The target is an acetyltransferase from Terrisporobacter.

Target sequence: MKNIVIIGAGGLAREVQHVIEKINHKNNQWNLIGFIDENLDNKGNLLNGDKIIGNFDDLAQNIINQELYYVCAIGNTKIKKRLVKQAKENNLKPATLVDPDIFISKSVSINEGSVIYGNTNLTTNIDIGKHVIINPGCTIGHDVVVEDYAIVLPGARVSGNVTIGECSTIGASSTVIQNLIVGKNSFVGAGAVVTKNIDESVTVVGCPARPIGFNKQM

Starting minibinder: MQEYIEKLRSMSREEIKEFFDEYGIEITDEGLEELLGDDVAASQLLAHDGEIYDDFYDRFMRR

The two are predicted to dock like this:
Amino acid sequence: MKNIVIIGAGGLAREVQHVIEKINHKNNQWNLIGFIDENLDNKGNLLNGDKIIGNFDDLAQNIINQELYYVCAIGNTKIKKRLVKQAKENNLKPATLVDPDIFISKSVSINEGSVIYGNTNLTTNIDIGKHVIINPGCTIGHDVVVEDYAIVLPGARVSGNVTIGECSTIGASSTVIQNLIVGKNSFVGAGAVVTKNIDESVTVVGCPARPIGFNKQM
Amino acid sequence: MQEYIEKLRSMSREEIKEFFDEYGIEITDEGLEELLGDDVAASQLLAHDGEIYDDFYDRFMRR
Repeated sequence: MKNIVIIGAGGLAREVQHVIEKINHKNNQWNLIGFIDENLDNKGNLLNGDKIIGNFDDLAQNIINQELYYVCAIGNTKIKKRLVKQAKENNLKPATLVDPDIFISKSVSINEGSVIYGNTNLTTNIDIGKHVIINPGCTIGHDVVVEDYAIVLPGARVSGNVTIGECSTIGASSTVIQNLIVGKNSFVGAGAVVTKNIDESVTVVGCPARPIGFNKQM
Repeated sequence: MQEYIEKLRSMSREEIKEFFDEYGIEITDEGLEELLGDDVAASQLLAHDGEIYDDFYDRFMRR
């Protein structure tokens, strides 16, 4: 069995906990050590029976002799990148977690740190980058590239030959039609229908989706 | 959501921009016109992130 911690202690962290529980129910693979939370007021509290250990210093005092894996369950990309860097500095190894009930074709690549939730359909020739979250109920079409740190929110429909740029968020139940590029650091609003390429660092909403603002590099 | 949209429409342009700026979104003047003229667009932005949705309620609607 491999040891794993979840970085984060909010709703996303509990959803990662849920995926680990599902994996272990099918084939016991992971020993969840607990959660890392930078807010030390939460140290010692339980999340569905698993402890919030504290910060990285608290973790270092408790783990000595074996490889320790992690998944970063933080939605804010700037904070996530900082914590991923800190995990690397503490010699933690990124895990890749895939809901055990979904079929993953040999033509699909899923890189380190990424989480693929259940009821999601990935088809063929798909490249999922590092530290990507694909929420439940998504459809990811053929030849899609989801770049590092992107987040695909529940029920999103990403059509074939789409590139989702680094650090971008594809809103819940939104649609990106085929052969488009969503530029890096861009937000697609919940339920939006993207019919044209999206520039870097913009927020789009509507059907058809159109820009309503610019995103700060955080 | 209808109450959220009505509240959004009652706010000054500066108030709206300041709120979303805290979440890293610099709304353009054109974007603001789109949001105020299209309930669907406004709904999609407000529902973009659960934090935005809850914080908008707590700051502007809880009273």

Structures and binding effects alike are computed predictions, not measurements.

Problem: If we introduce H48L into the binder, should we expect it to improve?

Solution: Yes, a large improvement is expected, and this mutant becomes the current lead. In helix 4, His48 rests against the target's Thr169 and Phe187. Leu48 keeps only the Phe187 contact, while the binder's Gln44 gains one with target Gly189. A nonpolar side chain probably suits the aromatic ring better than a polar imidazole does.

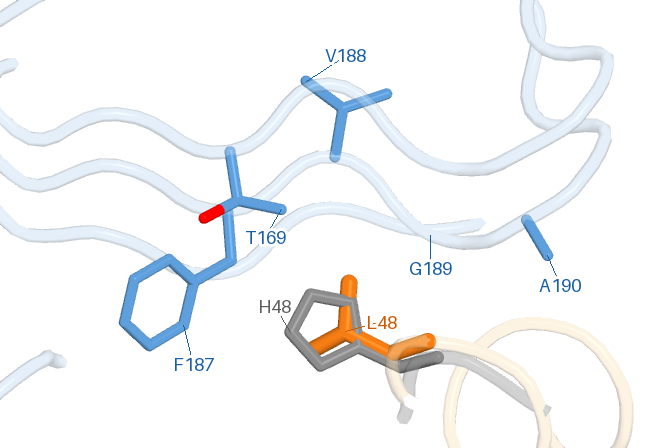
H48L near target Thr169 and Phe187, with the old side chain gray, the new one orange and target residues blue. These views use one predicted model apiece and draw its polar contacts as dashes; the text counts only contacts that most of the models share.

Problem: Would G24Q/I27V/E34Q/Q44V hurt how the binder sticks to the target?

Solution: Yes, it is predicted to hurt badly, and the mutant cannot be placed reliably. In the current lead, Gly24 hydrogen-bonds to the backbone of target Lys216, Ile27 grazes Ile212 and Gly213, and Glu34 forms a salt bridge with Arg210. Gln44 hydrogen-bonds to the target backbone at Ala190, Gly191 and Gly206. Valine has no polar side chain to offer there, but any of the substitutions could be responsible.

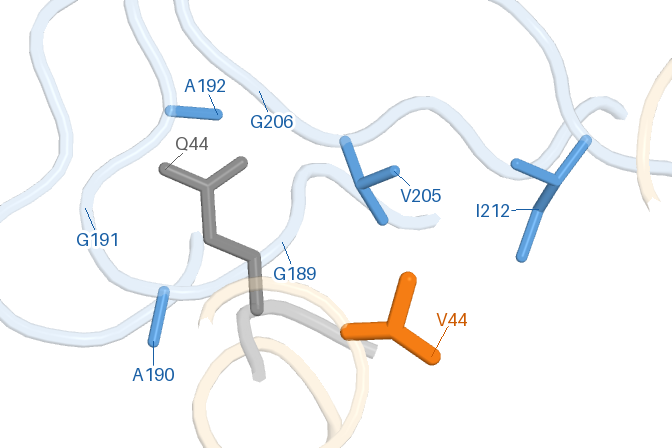
Q44V beside target residues Gly189 to Ala192, Val205 and Gly206.

Problem: Predict the direction in which E26L shifts affinity.

Solution: Upward; affinity likely rises, and the current lead now carries H48L/E26L. In the binder's strand, glutamate and leucine both make a backbone hydrogen bond with target Phe214 and lie against Lys216. The contacts do not explain the gain, though leucine may better suit the hydrocarbon stem of that lysine.

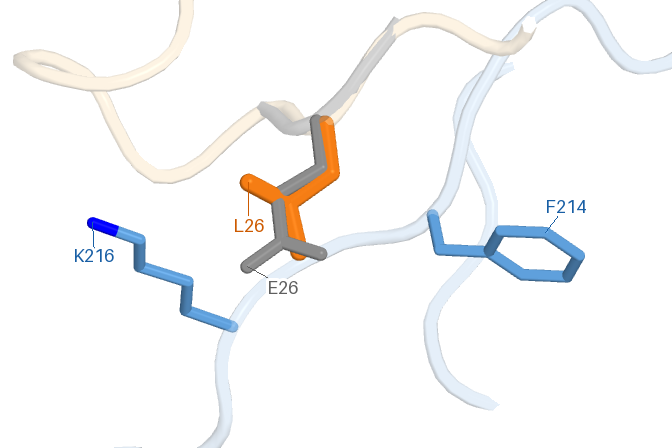
E26L with target Phe214 and Lys216.

Problem: Quick sanity check on I52T: predicted gain, loss, or wash?

Solution: A large predicted loss. Ile52, in helix 4, has no steady contact with the target, and Thr52 only skims its Leu12, Gly75, Ile151 and Leu153. Elsewhere, the binder's Ile25 trades target Phe187 for Gly213, and Gln44 adds a hydrogen bond to Ala190. The smaller, more polar residue may unsettle how the binder sits.

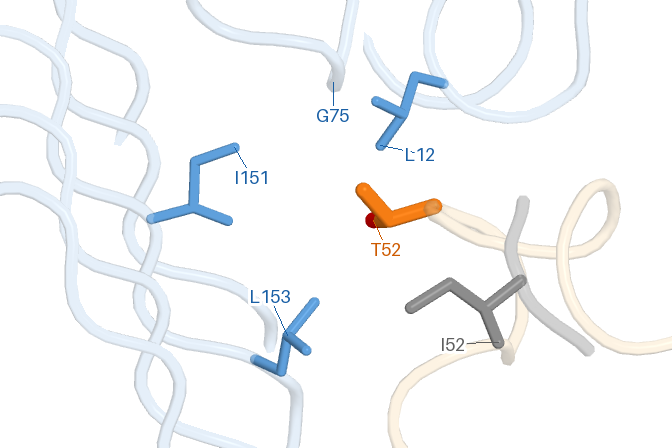
I52T near target Leu12, Gly75, Ile151 and Leu153, with the old binder laid onto the new pose.

Problem: Does I25F/L26E/T28S/F60L leave predicted affinity intact?

Solution: No, predicted affinity drops sharply, and no dependable binding mode emerges. In the current lead, Ile25 touches target Phe187, while Leu26 and Thr28 pair with the backbone of Phe214 and Ile212. Phe60, in helix 5, has no steady target contact. Reversing the favorable E26L probably costs something, but the blame cannot be divided.

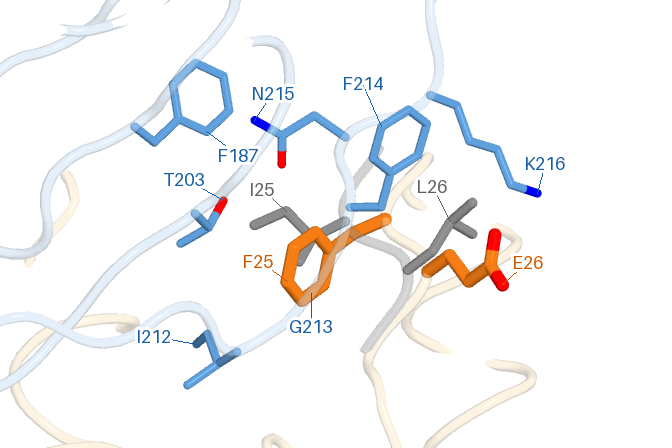
I25F and L26E near target Phe187 and residues Ile212 to Lys216.

Problem: Which direction does predicted binding move with D38I?

Solution: Steeply downward, with the binder's placement left uncertain. Asp38, in the loop before helix 4, forms a salt bridge with target Arg210, which isoleucine cannot do. A branched, nonpolar residue may also distort the loop, so the charge need not be the explanation.

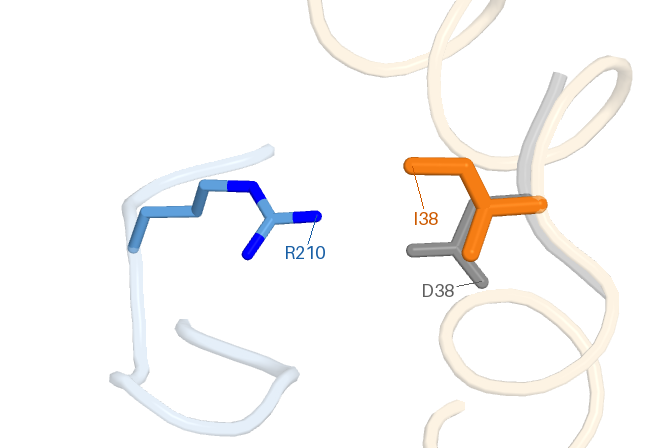
D38I beside target Arg210.

Problem: If we introduce A41L, should we expect the binder to improve?

Solution: No, expect no meaningful change, so the current lead stays. Ala41, in helix 4, touches target Val205. Leucine keeps that contact and reaches Arg210, while the binder's Asp38 loses its salt bridge to that arginine. The effects may cancel, or the bridge may be worth little.

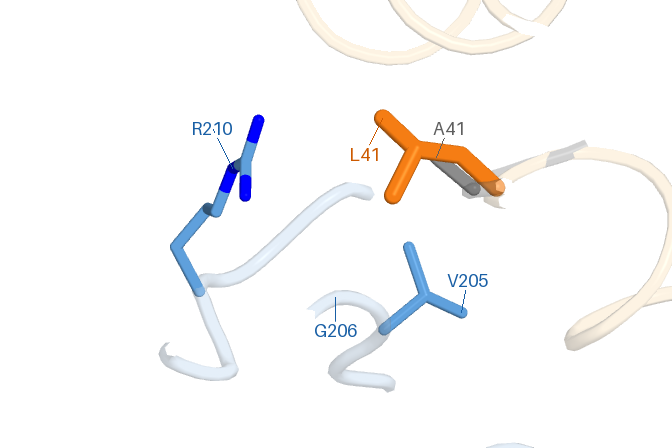
A41L with target Val205, Gly206 and Arg210.

Problem: Would D38Y hurt how the binder sticks?

Solution: Yes, it is predicted to hurt a great deal. In place of the salt bridge, Tyr38 makes only glancing contact with target Gly206, Cys207 and Arg210. Since A41L loses the same bridge without penalty, the likelier lesson is that this binder loop prefers small, polar aspartate to bulky, hydrophobic residues.

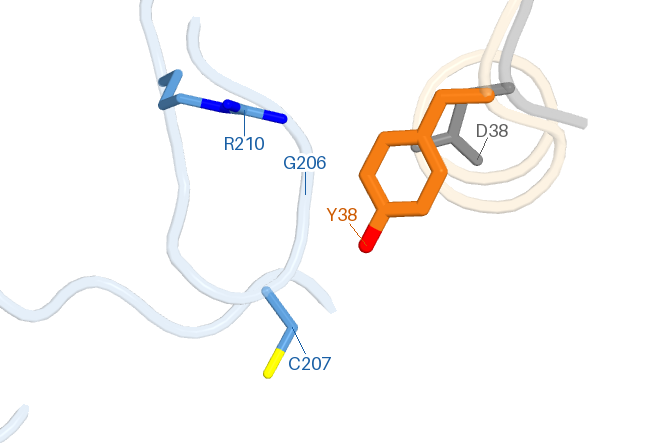
D38Y near target Gly206, Cys207 and Arg210.

Problem: Predict the direction in which G31I shifts affinity.

Solution: Downward; affinity likely drops a long way, and the model finds no convincing complex. Gly31, in helix 3, just brushes target Ile212. Glycine may permit a close approach that leaves no room for an isoleucine side chain.

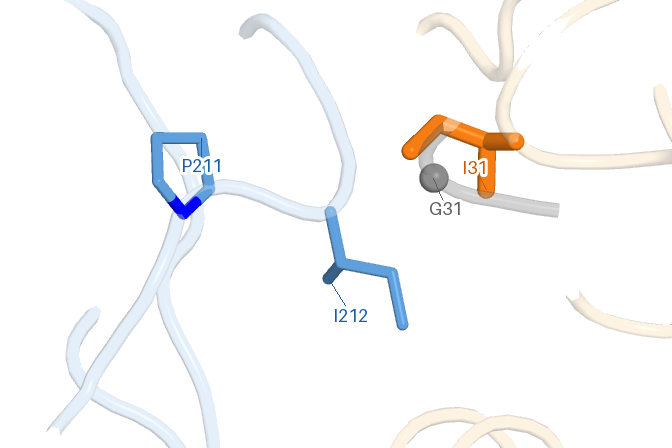
G31I beside target Pro211 and Ile212.

Problem: Quick sanity check on L45I: predicted gain, loss, or wash?

Solution: A large predicted loss. Both residues meet target Ile212 from helix 4. The binder's Ala41 loses its contact with Val205, although Thr28 and Gln44 gain hydrogen bonds to the target backbone. These shifts hardly explain so large a drop. Isoleucine branches closer to the backbone, which may suit the helix or the available space less well.

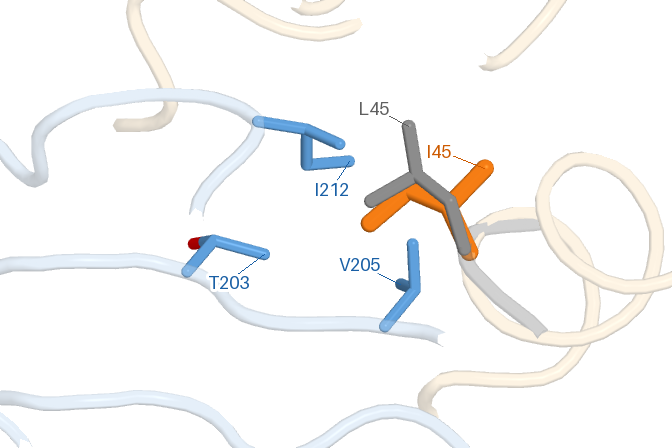
L45I with target Thr203, Val205 and Ile212.

Problem: Does I25L/L26E/T28S/A41L leave predicted affinity intact?

Solution: No, it falls heavily in the prediction, and the mutant has no trustworthy placement. The substitutions alter residues that meet target Phe187, Lys216, Phe214 and Val205. A41L is neutral alone, so suspicion falls on the changes in and beside the binder's strand, without singling one out.

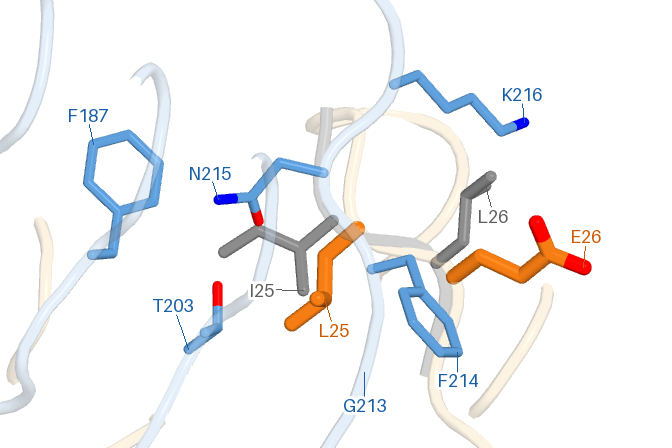
I25L and L26E near target Phe187 and residues Gly213 to Lys216.

Problem: Which direction does predicted binding move with L45D?

Solution: Far downward, and the modeled complex is unreliable. Leu45 lies against target Ile212, where aspartate would put a charge beside a hydrocarbon. Together with L45I, this suggests the position needs both leucine's nonpolar character and its shape.

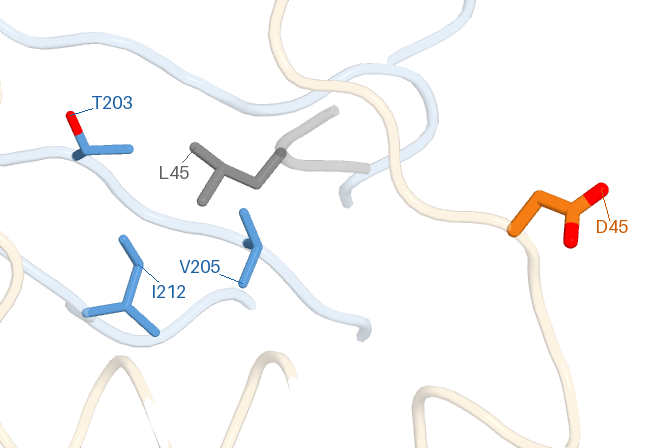
L45D near target Thr203, Val205 and Ile212, with the mutant laid onto the earlier design's pose.

Problem: If we introduce T28V, should we expect the binder to improve?

Solution: No, expect a decline. At this loop position just after the strand, valine keeps threonine's backbone hydrogen bond to target Ile212 and its contact with Phe214. The contacts therefore give no reason for the loss. As the two are similar in shape, the missing hydroxyl is a plausible cause.

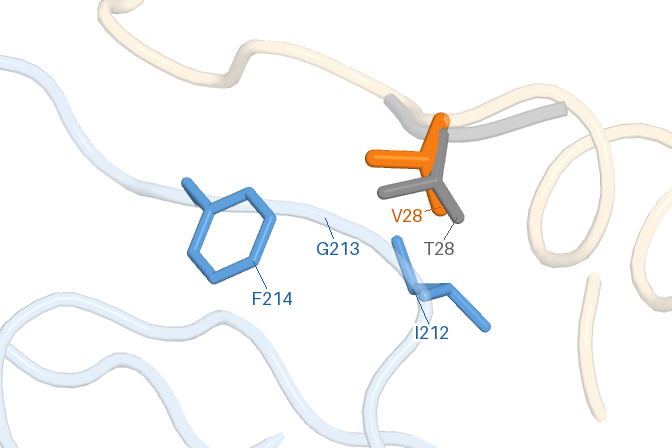
T28V with target Ile212, Gly213 and Phe214.

Problem: Would Q44E hurt how the binder sticks?

Solution: Yes, it is predicted to hurt severely, leaving no credible bound arrangement. Gln44 reaches from helix 4 into the target's Gly189 to Ala192 loop, also touching Val205 and Gly206. Its amide can donate hydrogen bonds to backbone carbonyls. Glutamate is about the same size but normally cannot donate, and it would probably bury an unpaired charge.

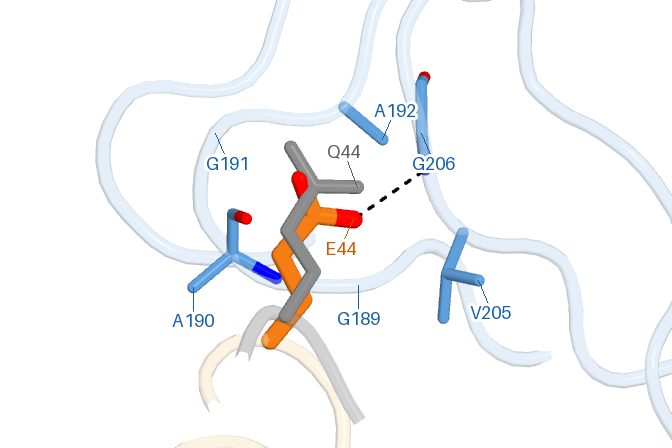
Q44E among target residues Gly189 to Ala192, Val205 and Gly206.

Problem: Predict the direction in which T28N shifts affinity.

Solution: Downward; affinity likely drops. Asn28 loses the backbone hydrogen bond to target Ile212 and only grazes Ile212, Gly213 and Phe214. Valine offers the shape and asparagine offers polarity, but the site seems to prefer threonine's combination of both.

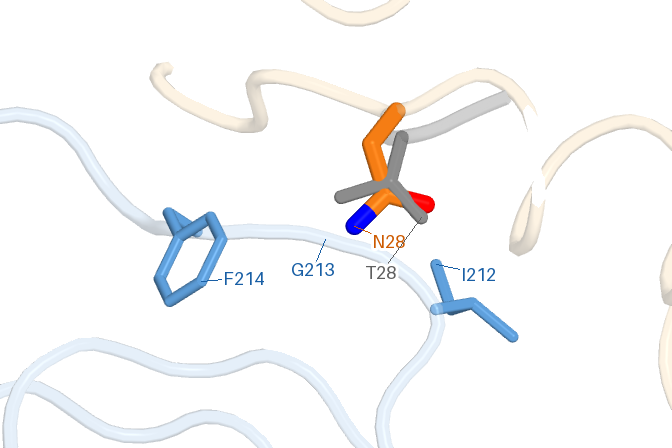
T28N with target Ile212, Gly213 and Phe214.

Problem: Quick sanity check on I27L/A41L/D49V/Y53N: predicted gain, loss, or wash?

Solution: A predicted gain, making this mutant the current lead. In the strand, Leu27 settles against target Ile212, which Ile27 only brushes. Leu41 keeps the Val205 contact, and position 49 still has no steady partner. In the loop after helix 4, Asn53 hydrogen-bonds to target Asn76, whereas Tyr53 makes no lasting contact.

Elsewhere, the binder's Leu48 gains Thr169, and Thr28 and Gln44 add hydrogen bonds to the backbone of Ile212 and Ala190. Gln44 lets go of Gly191 and Ala192, and the Asp38 salt bridge disappears. Leu27 and Asn53 are plausible contributors, but neither is tested alone.

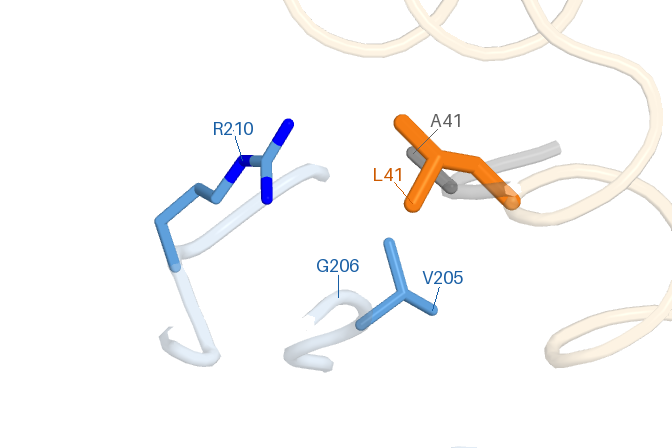
A41L beside target Val205, Gly206 and Arg210.

The best design overall carries E26L/I27L/A41L/H48L/D49V/Y53N. It has a confidently modeled interface and is predicted to bind far better than the starting design.

Final sequence: MQEYIEKLRSMSREEIKEFFDEYGILLTDEGLEELLGDDVLASQLLALVGEINDDFYDRFMRR

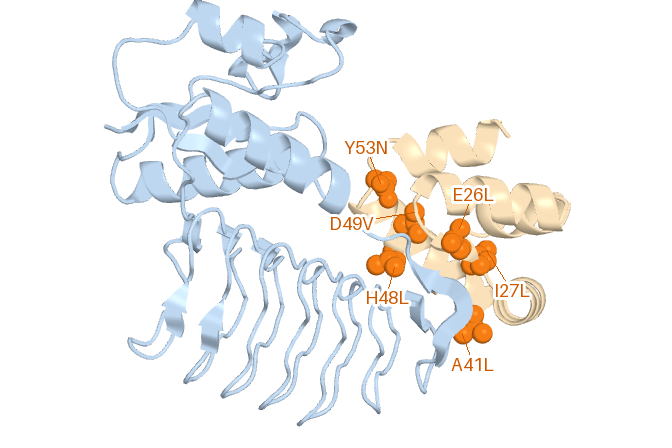
The final complex, with the target pale blue, the binder pale orange and side chains that differ from the start as orange spheres.

The predictions favor a binder that pairs its backbone with the target's Ile212 to Lys216 stretch, through positions 24, 26 and 28. Leucine is preferred to glutamate at 26, and threonine to valine or asparagine at 28. Nonpolar side chains cover the neighboring surface: the binder's Ile25 and Leu48 meet Phe187, its Leu27, Leu35 and Leu45 meet Ile212, and alanine or leucine at 41 meets Val205.

Position 44 favors glutamine's neutral amide against the target backbone around Ala190 and Gly206. In the final model, the binder's Glu51, Ile52 and Asn53 extend the interface to Leu153, Gly75 and Asn76. Its Asp21 and Glu34 form salt bridges with Lys216 and Arg210, though their individual value is untested.

The predictions argue against negative charge at 44 or 45, isoleucine at 31 or 45, bulky hydrophobic replacements for Asp38, and threonine at 52. They favor nonpolar side chains of the right shape, with polar groups kept where they have a partner or may support a loop.